The target was the ribosomal processing cysteine protease Prp from Spirochaeta thermophila.

Target sequence: MIRVLLEVQEGVLRTLEVEGHATRRGSLSIPCAGVSILARTAARLLEERLGGLLEGEASEEGSLWIRIPFVATDREWLEGVTAFLKKGFEDLAREYPEDIDYREE

Starting nanobody, numbered sequentially along the chain: QVQLQESGGGLVQAGGSLRLSCAASGRIDSKYDMGWFRKAPGKEREFVAAIRGIDGRLYYADSVKGRFAFSRDNAKNTVYLQMNSLKPEDTAVYYCVAKESRYDSDSFTIGKLYWGQGTQVTVSS

The predicted pose of the binder on its target:
Amino acid sequence: MIRVLLEVQEGVLRTLEVEGHATRRGSLSIPCAGVSILARTAARLLEERLGGLLEGEASEEGSLWIRIPFVATDREWLEGVTAFLKKGFEDLAREYPEDIDYREE
Amino acid sequence: QVQLQESGGGLVQAGGSLRLSCAASGRIDSKYDMGWFRKAPGKEREFVAAIRGIDGRLYYADSVKGRFAFSRDNAKNTVYLQMNSLKPEDTAVYYCVAKESRYDSDSFTIGKLYWGQGTQVTVSS
Repeated sequence: MIRVLLEVQEGVLRTLEVEGHATRRGSLSIPCAGVSILARTAARLLEERLGGLLEGEASEEGSLWIRIPFVATDREWLEGVTAFLKKGFEDLAREYPEDIDYREE
Repeated sequence: QVQLQESGGGLVQAGGSLRLSCAASGRIDSKYDMGWFRKAPGKEREFVAAIRGIDGRLYYADSVKGRFAFSRDNAKNTVYLQMNSLKPEDTAVYYCVAKESRYDSDSFTIGKLYWGQGTQVTVSS
């Protein structure tokens, strides 16, 4: 079971947490690959926009958390990114309900 | 791991200028993205300015663009935030931050932010 938590405040992402299946060496499952690409793309996109000032950590077991320690001044853009991530994780959890547990707070 | 120390805060009248400094304990060239955040009472911490370590690209929050200038002195391992045309709304504790901008090939490319202790900037009307 892959657990995905998004913390969203006033339409803007504050925290993304991913726990569960490792994505290190070896084969990736389709649910793991989907979660991984969404989370990695979010981190890279935000880093590019903000100069890489995302807080976060990835473990050897495949756990990940990222945190935005500020209210972004590009609010509309960040709201769009947030909406995209919500939809992506919702769709993955709907398609793989036995593999992905998605929660928004 | 890097340690950061801010200085240069103080009290200034609206329209005035201040220059914040942030000294790093080690080399802050292409390995680190550097930035400034601020926290006002009753508000969440907000992004102000950043430099991308690998290519030197500068980013500014819309609220400070044209008024604030970020610069880096690699010889002194120090970054600066020149704040001009200050407004009461700029009143906050200003924090220097650093993050190693390397890519982890085995997982997500995310590093921890290192925060300074903060320096108070107060802009009187």

Every structure and outcome here reflects how a prediction model saw the interface, and none was measured in a laboratory.

The first variant, A50P, was a predicted loss against the starting design. Ala50, in the binder's CDR2, had rested against target Leu53, and with proline the complex could not be placed reliably. Proline restricts the backbone and removes its amide hydrogen, but the contacts did not show why this sequence suffered. The start remained the running best.

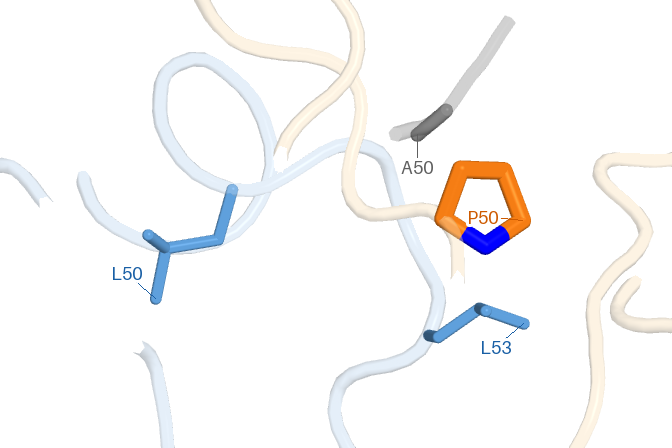
A50P near target Leu50 and Leu53, with the old side chain gray, the new one orange and target residues blue. Each close-up shows one of several predicted models, with close polar atoms joined by dashes; a bond that most other predictions lack is treated as absent in the text.

R52Y+Y103I was predicted to be harmful. In the binder, CDR2's Arg52 had grazed target Glu48, while CDR3's Tyr103 had no consistent partner. The variant had no dependable binding geometry. Removing a positive charge near a glutamate may have mattered, though the swaps could not be judged separately.

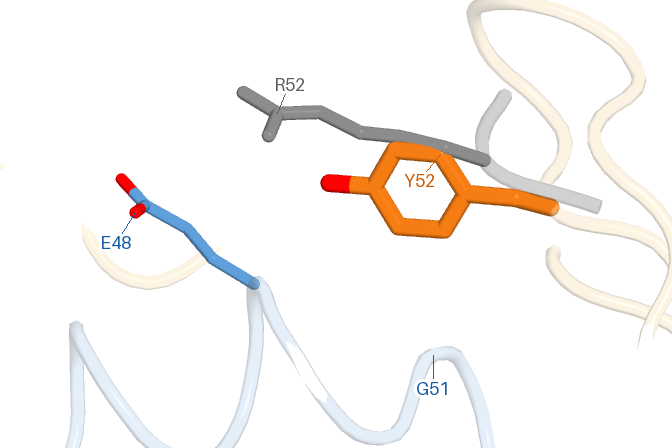
R52Y beside target Glu48 and Gly51.

L113D brought a predicted loss. The binder's Leu113, in CDR3, had lain against target Glu55, and with aspartate the model found no convincing arrangement. Replacing a hydrophobic side chain with a negative charge beside another acid probably introduced repulsion.

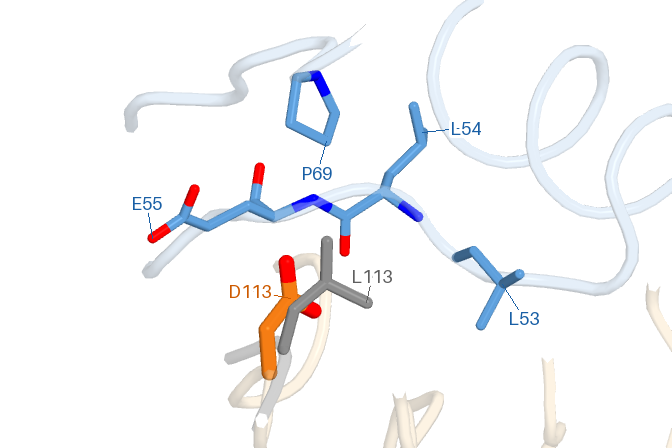
L113D, laid onto the earlier pose, with target Leu53, Leu54, Glu55 and Pro69.

R102L+T109V was a predicted gain and became the running best. Neither CDR3 position contacted the target consistently, before or after. Elsewhere, binder Asp62 reached target Thr73, while binder Asp33 lost its hydrogen bond to the backbone of target Gly52 and binder Lys99 stopped packing against that glycine. These shifts did not explain the gain. The more hydrophobic side chains may have altered the loop's shape, but neither swap could be credited alone.

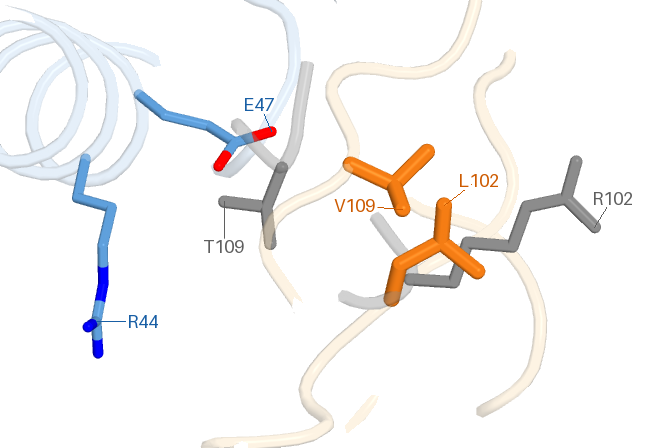
R102L+T109V with target Arg44 and Glu47.

For R52N+Y59W, the result was a large predicted loss. Both binder residues lay in CDR2 near target Gly51, Arg52 brushing it and Tyr59 pressing against it. The new complex was too uncertain to interpret. The lost charge, the bulkier ring or both could have disturbed this close approach to the target's backbone.

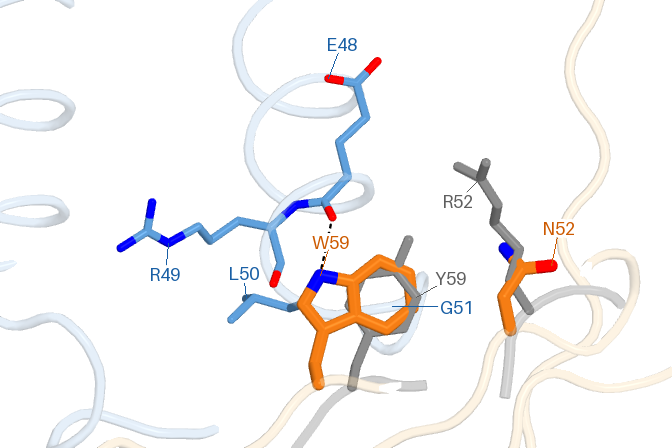
R52N+Y59W with target Glu48, Arg49, Leu50 and Gly51.

K99N+F108D was predicted to be very harmful. In the running best, binder Lys99 formed a salt bridge with target Glu47 and a hydrogen bond to the backbone of target Gly52. Binder Phe108, also in CDR3, covered the target's Arg40, Ala43, Arg44 and Leu64. No reliable pose survived. Asparagine cannot form a salt bridge and aspartate offers little nonpolar surface, so either swap could have contributed.

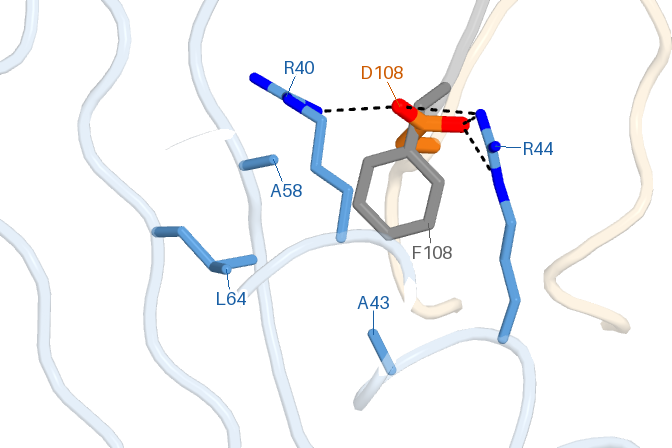
F108D among target Arg40, Ala43, Arg44, Ala58 and Leu64.

D33N+K99N was predicted to be harmless, though no improvement, and was not kept. In the binder's CDR1, Asn33 preserved the aspartate's contact with target Gly52 and added a hydrogen bond to its backbone. Binder Asn99 gave up the salt bridge to target Glu47 but bonded to the backbones of target Gly52 and Leu54. The framework also shifted, with binder Phe37 moving from target Pro69 to Phe70 and binder Glu44 and Arg45 meeting target Val71. The new contacts may have offset those lost.

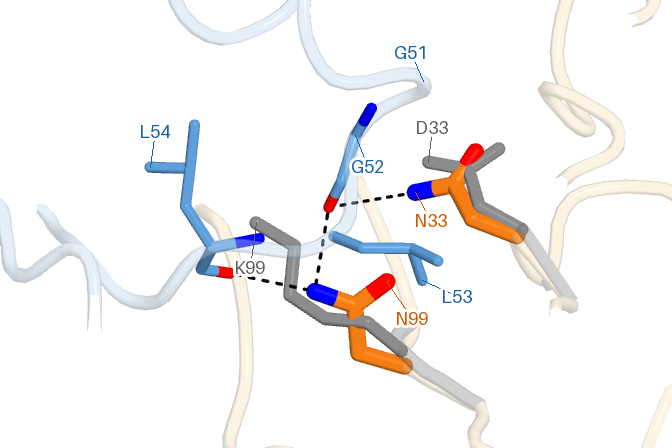
D33N+K99N with target Gly51, Gly52, Leu53 and Leu54, the old binder laid onto the new pose.

With F108W, the prediction was essentially unchanged, and phenylalanine stayed. Binder Trp108 retained the contact with target Ala43 but not those with Arg40, Arg44 and Leu64. The site apparently tolerated a larger aromatic ring without rewarding it.

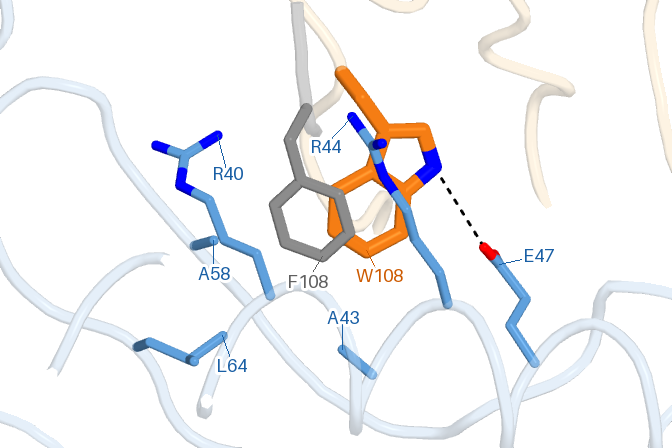
F108W among target Arg40, Ala43, Arg44, Glu47, Ala58 and Leu64.

Y59F+K99N gave a large predicted loss. The binder lost the hydroxyl of Tyr59, which had sat against target Gly51, and the charge that paired Lys99 with target Glu47. Its position on the target became uncertain. K99N had been tolerated alongside D33N, but that did not clear it here, where position 33 was still aspartate.

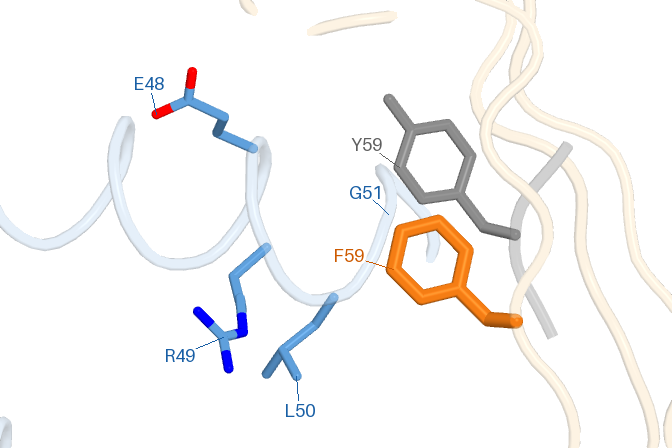
Y59F beside target Glu48, Arg49, Leu50 and Gly51.

Y59L was predicted to be harmful. Binder Leu59 contacted target Leu50 instead of Gly51, while binder Phe47 lost Leu50 and binder Ala50 lost target Leu53. New framework contacts with target Phe70 and Val71 evidently did not compensate. Tyrosine's flat, hydroxyl-bearing ring may have suited the glycine's exposed backbone better than a branched aliphatic group did.

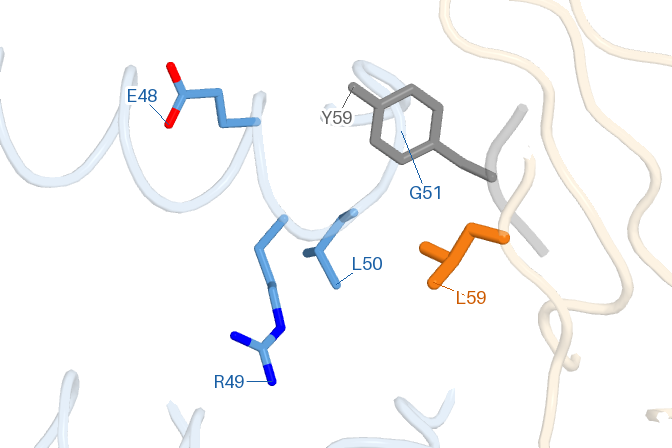
Y59L beside target Glu48, Arg49, Leu50 and Gly51.

D33N alone produced a predicted gain and joined R102L+T109V in the running best. Binder Asn33 stayed against target Gly52 and hydrogen-bonded to its backbone, while binder Lys99 lost its own bond there. Unlike aspartate, asparagine can donate a side-chain hydrogen bond and carries no charge to bury, which plausibly suited this loop. The result also suggested that K99N had cancelled this benefit when the two were combined.

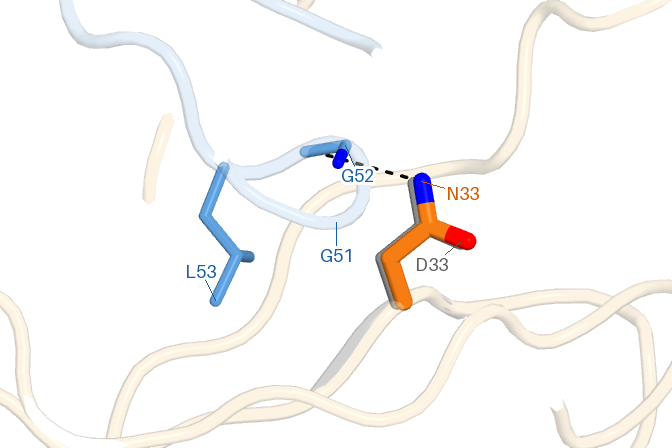
D33N beside target Gly51, Gly52 and Leu53.

G35S was predicted to be strongly harmful. The binder's Gly35, in CDR1, had made only glancing contact with target Leu53, and serine left no trustworthy pose. Glycine may have been valuable for the room it left, so that even a small polar side chain crowded the leucine.

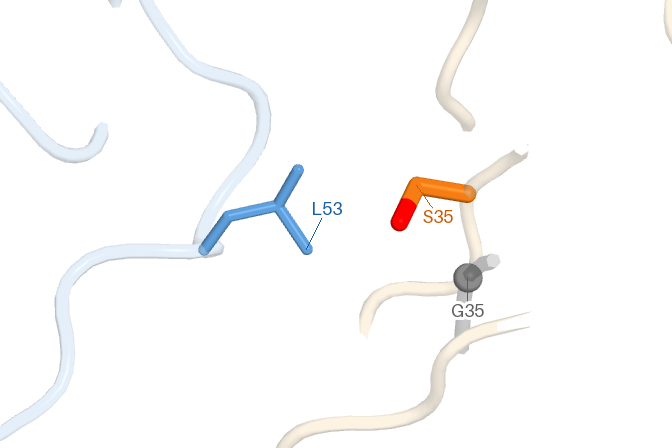
G35S next to target Leu53.

A large predicted loss followed A50Y+S105A. Binder Ala50 had fitted against target Gly51 and Leu53, while binder Ser105, in CDR3, had skimmed target Arg44. The variant could not be positioned with confidence. Tyrosine may have been too large for the alanine's space, although the loss of the serine hydroxyl could not be excluded as a cause.

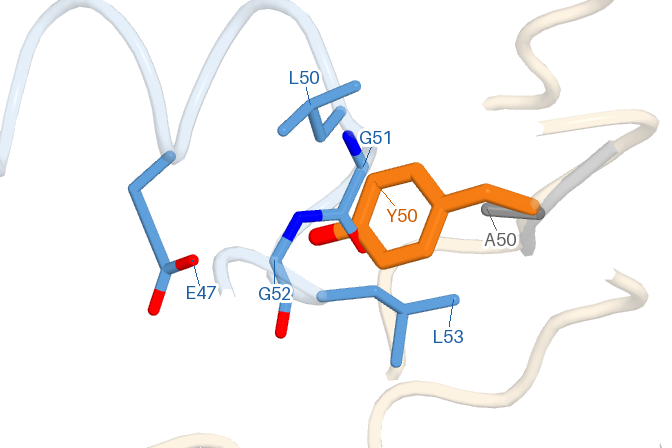
A50Y, laid onto the earlier pose, with target Glu47, Leu50, Gly51, Gly52 and Leu53.

A50P, tried on the current running best, was a predicted gain and was carried forward. Where binder Ala50 had pressed on target Gly51 and Leu53, proline lightly touched these as well as target Arg49 and Leu50. Binder Asn33 and Phe47 closed onto Leu53, and Phe47 also reached target Pro69. In exchange, binder Phe37 left Leu53, binder Tyr59 left Gly51, and binder Arg45 lost a salt bridge with target Glu55.

Proline seemed to help by reseating the surrounding residues. The same swap had been harmful in the starting design, so its value depended on one or more of D33N, R102L and T109V. A swap rejected in one background can deserve another trial once the sequence has changed.

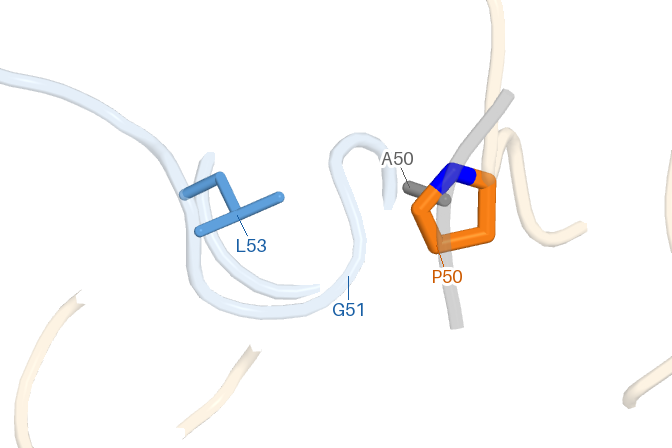
A50P with target Gly51 and Leu53, the old binder laid onto the new pose.

L113I was predicted to be very harmful. Binder Leu113 had contacted both Leu53 and Glu55 on the target, whereas isoleucine kept only Glu55. Binder Asp106 also lost a hydrogen bond with target Arg40. Isoleucine branches closer to the backbone than leucine, so shape appeared to matter here as well as hydrophobicity.

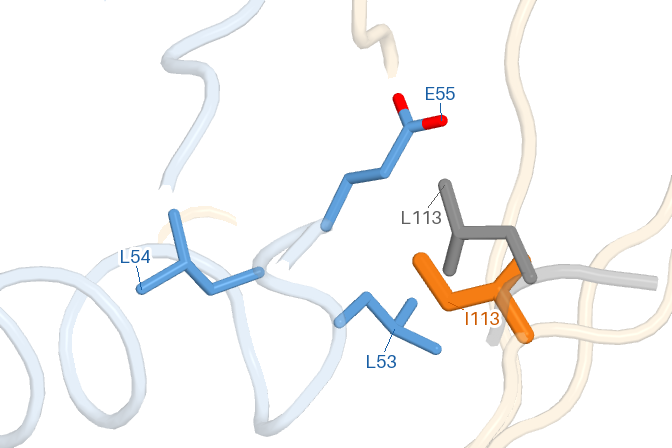
L113I beside target Leu53, Leu54 and Glu55.

N33H+G111R led to a large predicted loss. Binder Asn33 had nestled against target Gly52 and Leu53, and binder Gly111, in CDR3, had passed close to target Leu54, Glu55 and Gly56. No credible arrangement emerged. Both swaps added bulk beside the same target loop, and either might have obstructed it.

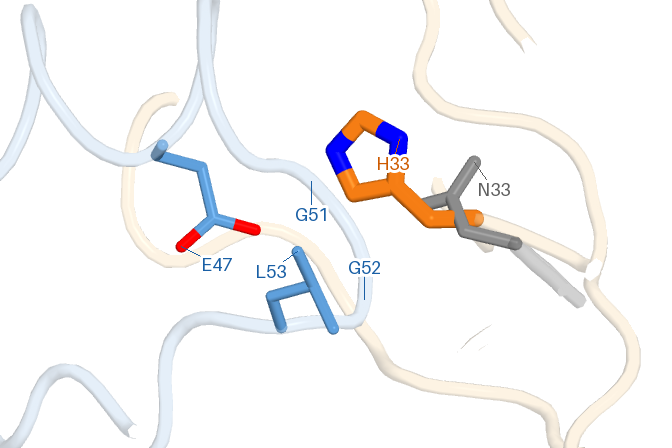
N33H with target Glu47, Gly51, Gly52 and Leu53.

For A98G, the predicted loss was large. Binder Ala98, at the base of CDR3, had only brushed target Leu53, yet with glycine the pose became unreliable. So faint a contact hardly explained the result. Removing the methyl group may have loosened the loop's support.

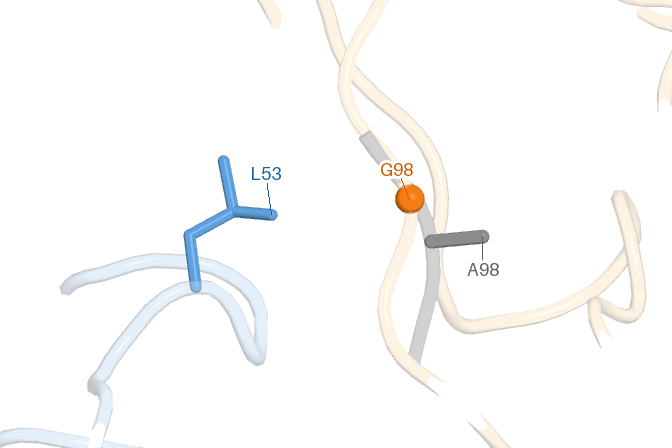
A98G next to target Leu53.

P50G was predicted to be strongly harmful. Of proline's light contacts with target Arg49, Leu50, Gly51 and Leu53, binder Gly50 kept only the last. Binder Tyr59 regained target Gly51, but binder Phe47 lost its backbone hydrogen bond with target Phe70 and its contact with Val71, and binder Ile51 left Arg49. In this background, a compact, rigid ring probably held its neighbors in place better than flexible glycine could.

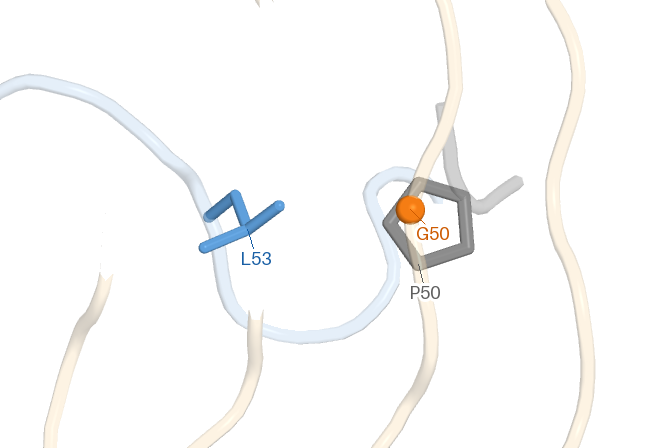
P50G next to target Leu53, the old binder laid onto the new pose.

F108R resulted in a large predicted loss. Binder Phe108 had occupied a patch formed by target Arg40, Ala43, Ala58 and Leu64, and arginine gave no well-defined complex. A positive charge would fit poorly among these nonpolar groups and could repel Arg40. Together with the tolerance of tryptophan, this suggested a preference for an uncharged aromatic side chain.

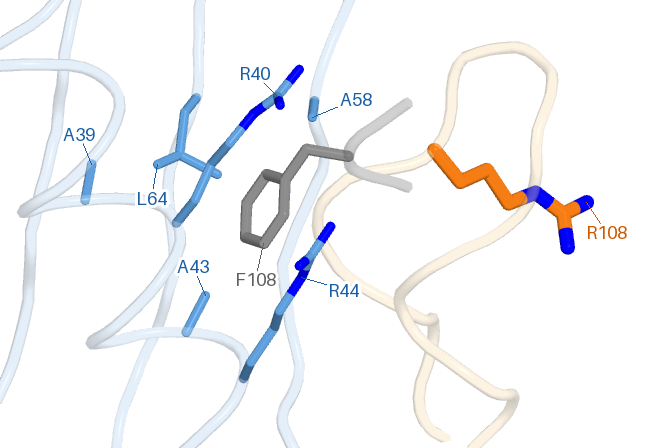
F108R, laid onto the earlier pose, among target Ala39, Arg40, Ala43, Arg44, Ala58 and Leu64.

The best design overall carried D33N+A50P+R102L+T109V. It was a large predicted gain over the start, with a confidently modelled interface.

Final sequence: QVQLQESGGGLVQAGGSLRLSCAASGRIDSKYNMGWFRKAPGKEREFVAPIRGIDGRLYYADSVKGRFAFSRDNAKNTVYLQMNSLKPEDTAVYYCVAKESLYDSDSFVIGKLYWGQGTQVTVSS

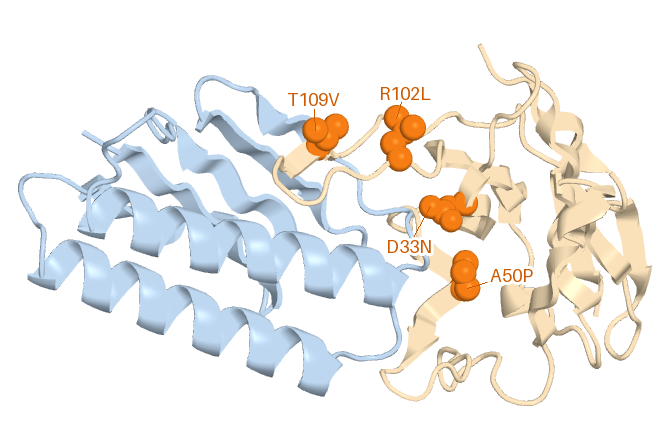
The whole final complex, with the target pale blue, the binder pale orange and side chains that differ from the start as orange spheres.

The predictions favored a binder that fitted closely around the target loop from Gly51 to Gly56. Target Leu53 was central, held by binder Asn33, Phe47, Val97, Lys99 and Leu113, while binder Ile110 lay along target Leu54 to Gly56. Around this loop, the preferred binder residues were neutral asparagine at 33, glycine at 35, alanine at 98, leucine at 113 and, once the other retained swaps were present, proline at 50. Lysine suited binder position 99, pairing with target Glu47 and bonding to the loop's backbone.

On one flank, the predictions favored an aromatic residue at binder position 108, against the target's Arg40, Ala43, Ala58 and Leu64. On the other, framework residues Phe37, Glu44, Glu46 and Phe47 met target Pro69 to Val71, although these were never varied. Tyrosine remained preferable at binder position 59, and Leu102 and Val109 helped as a pair without steady target contact. The changes to avoid were charge at binder position 108, an acid or an early branch at 113, glycine at 50 or 98, and added bulk where the binder approached the target loop most closely.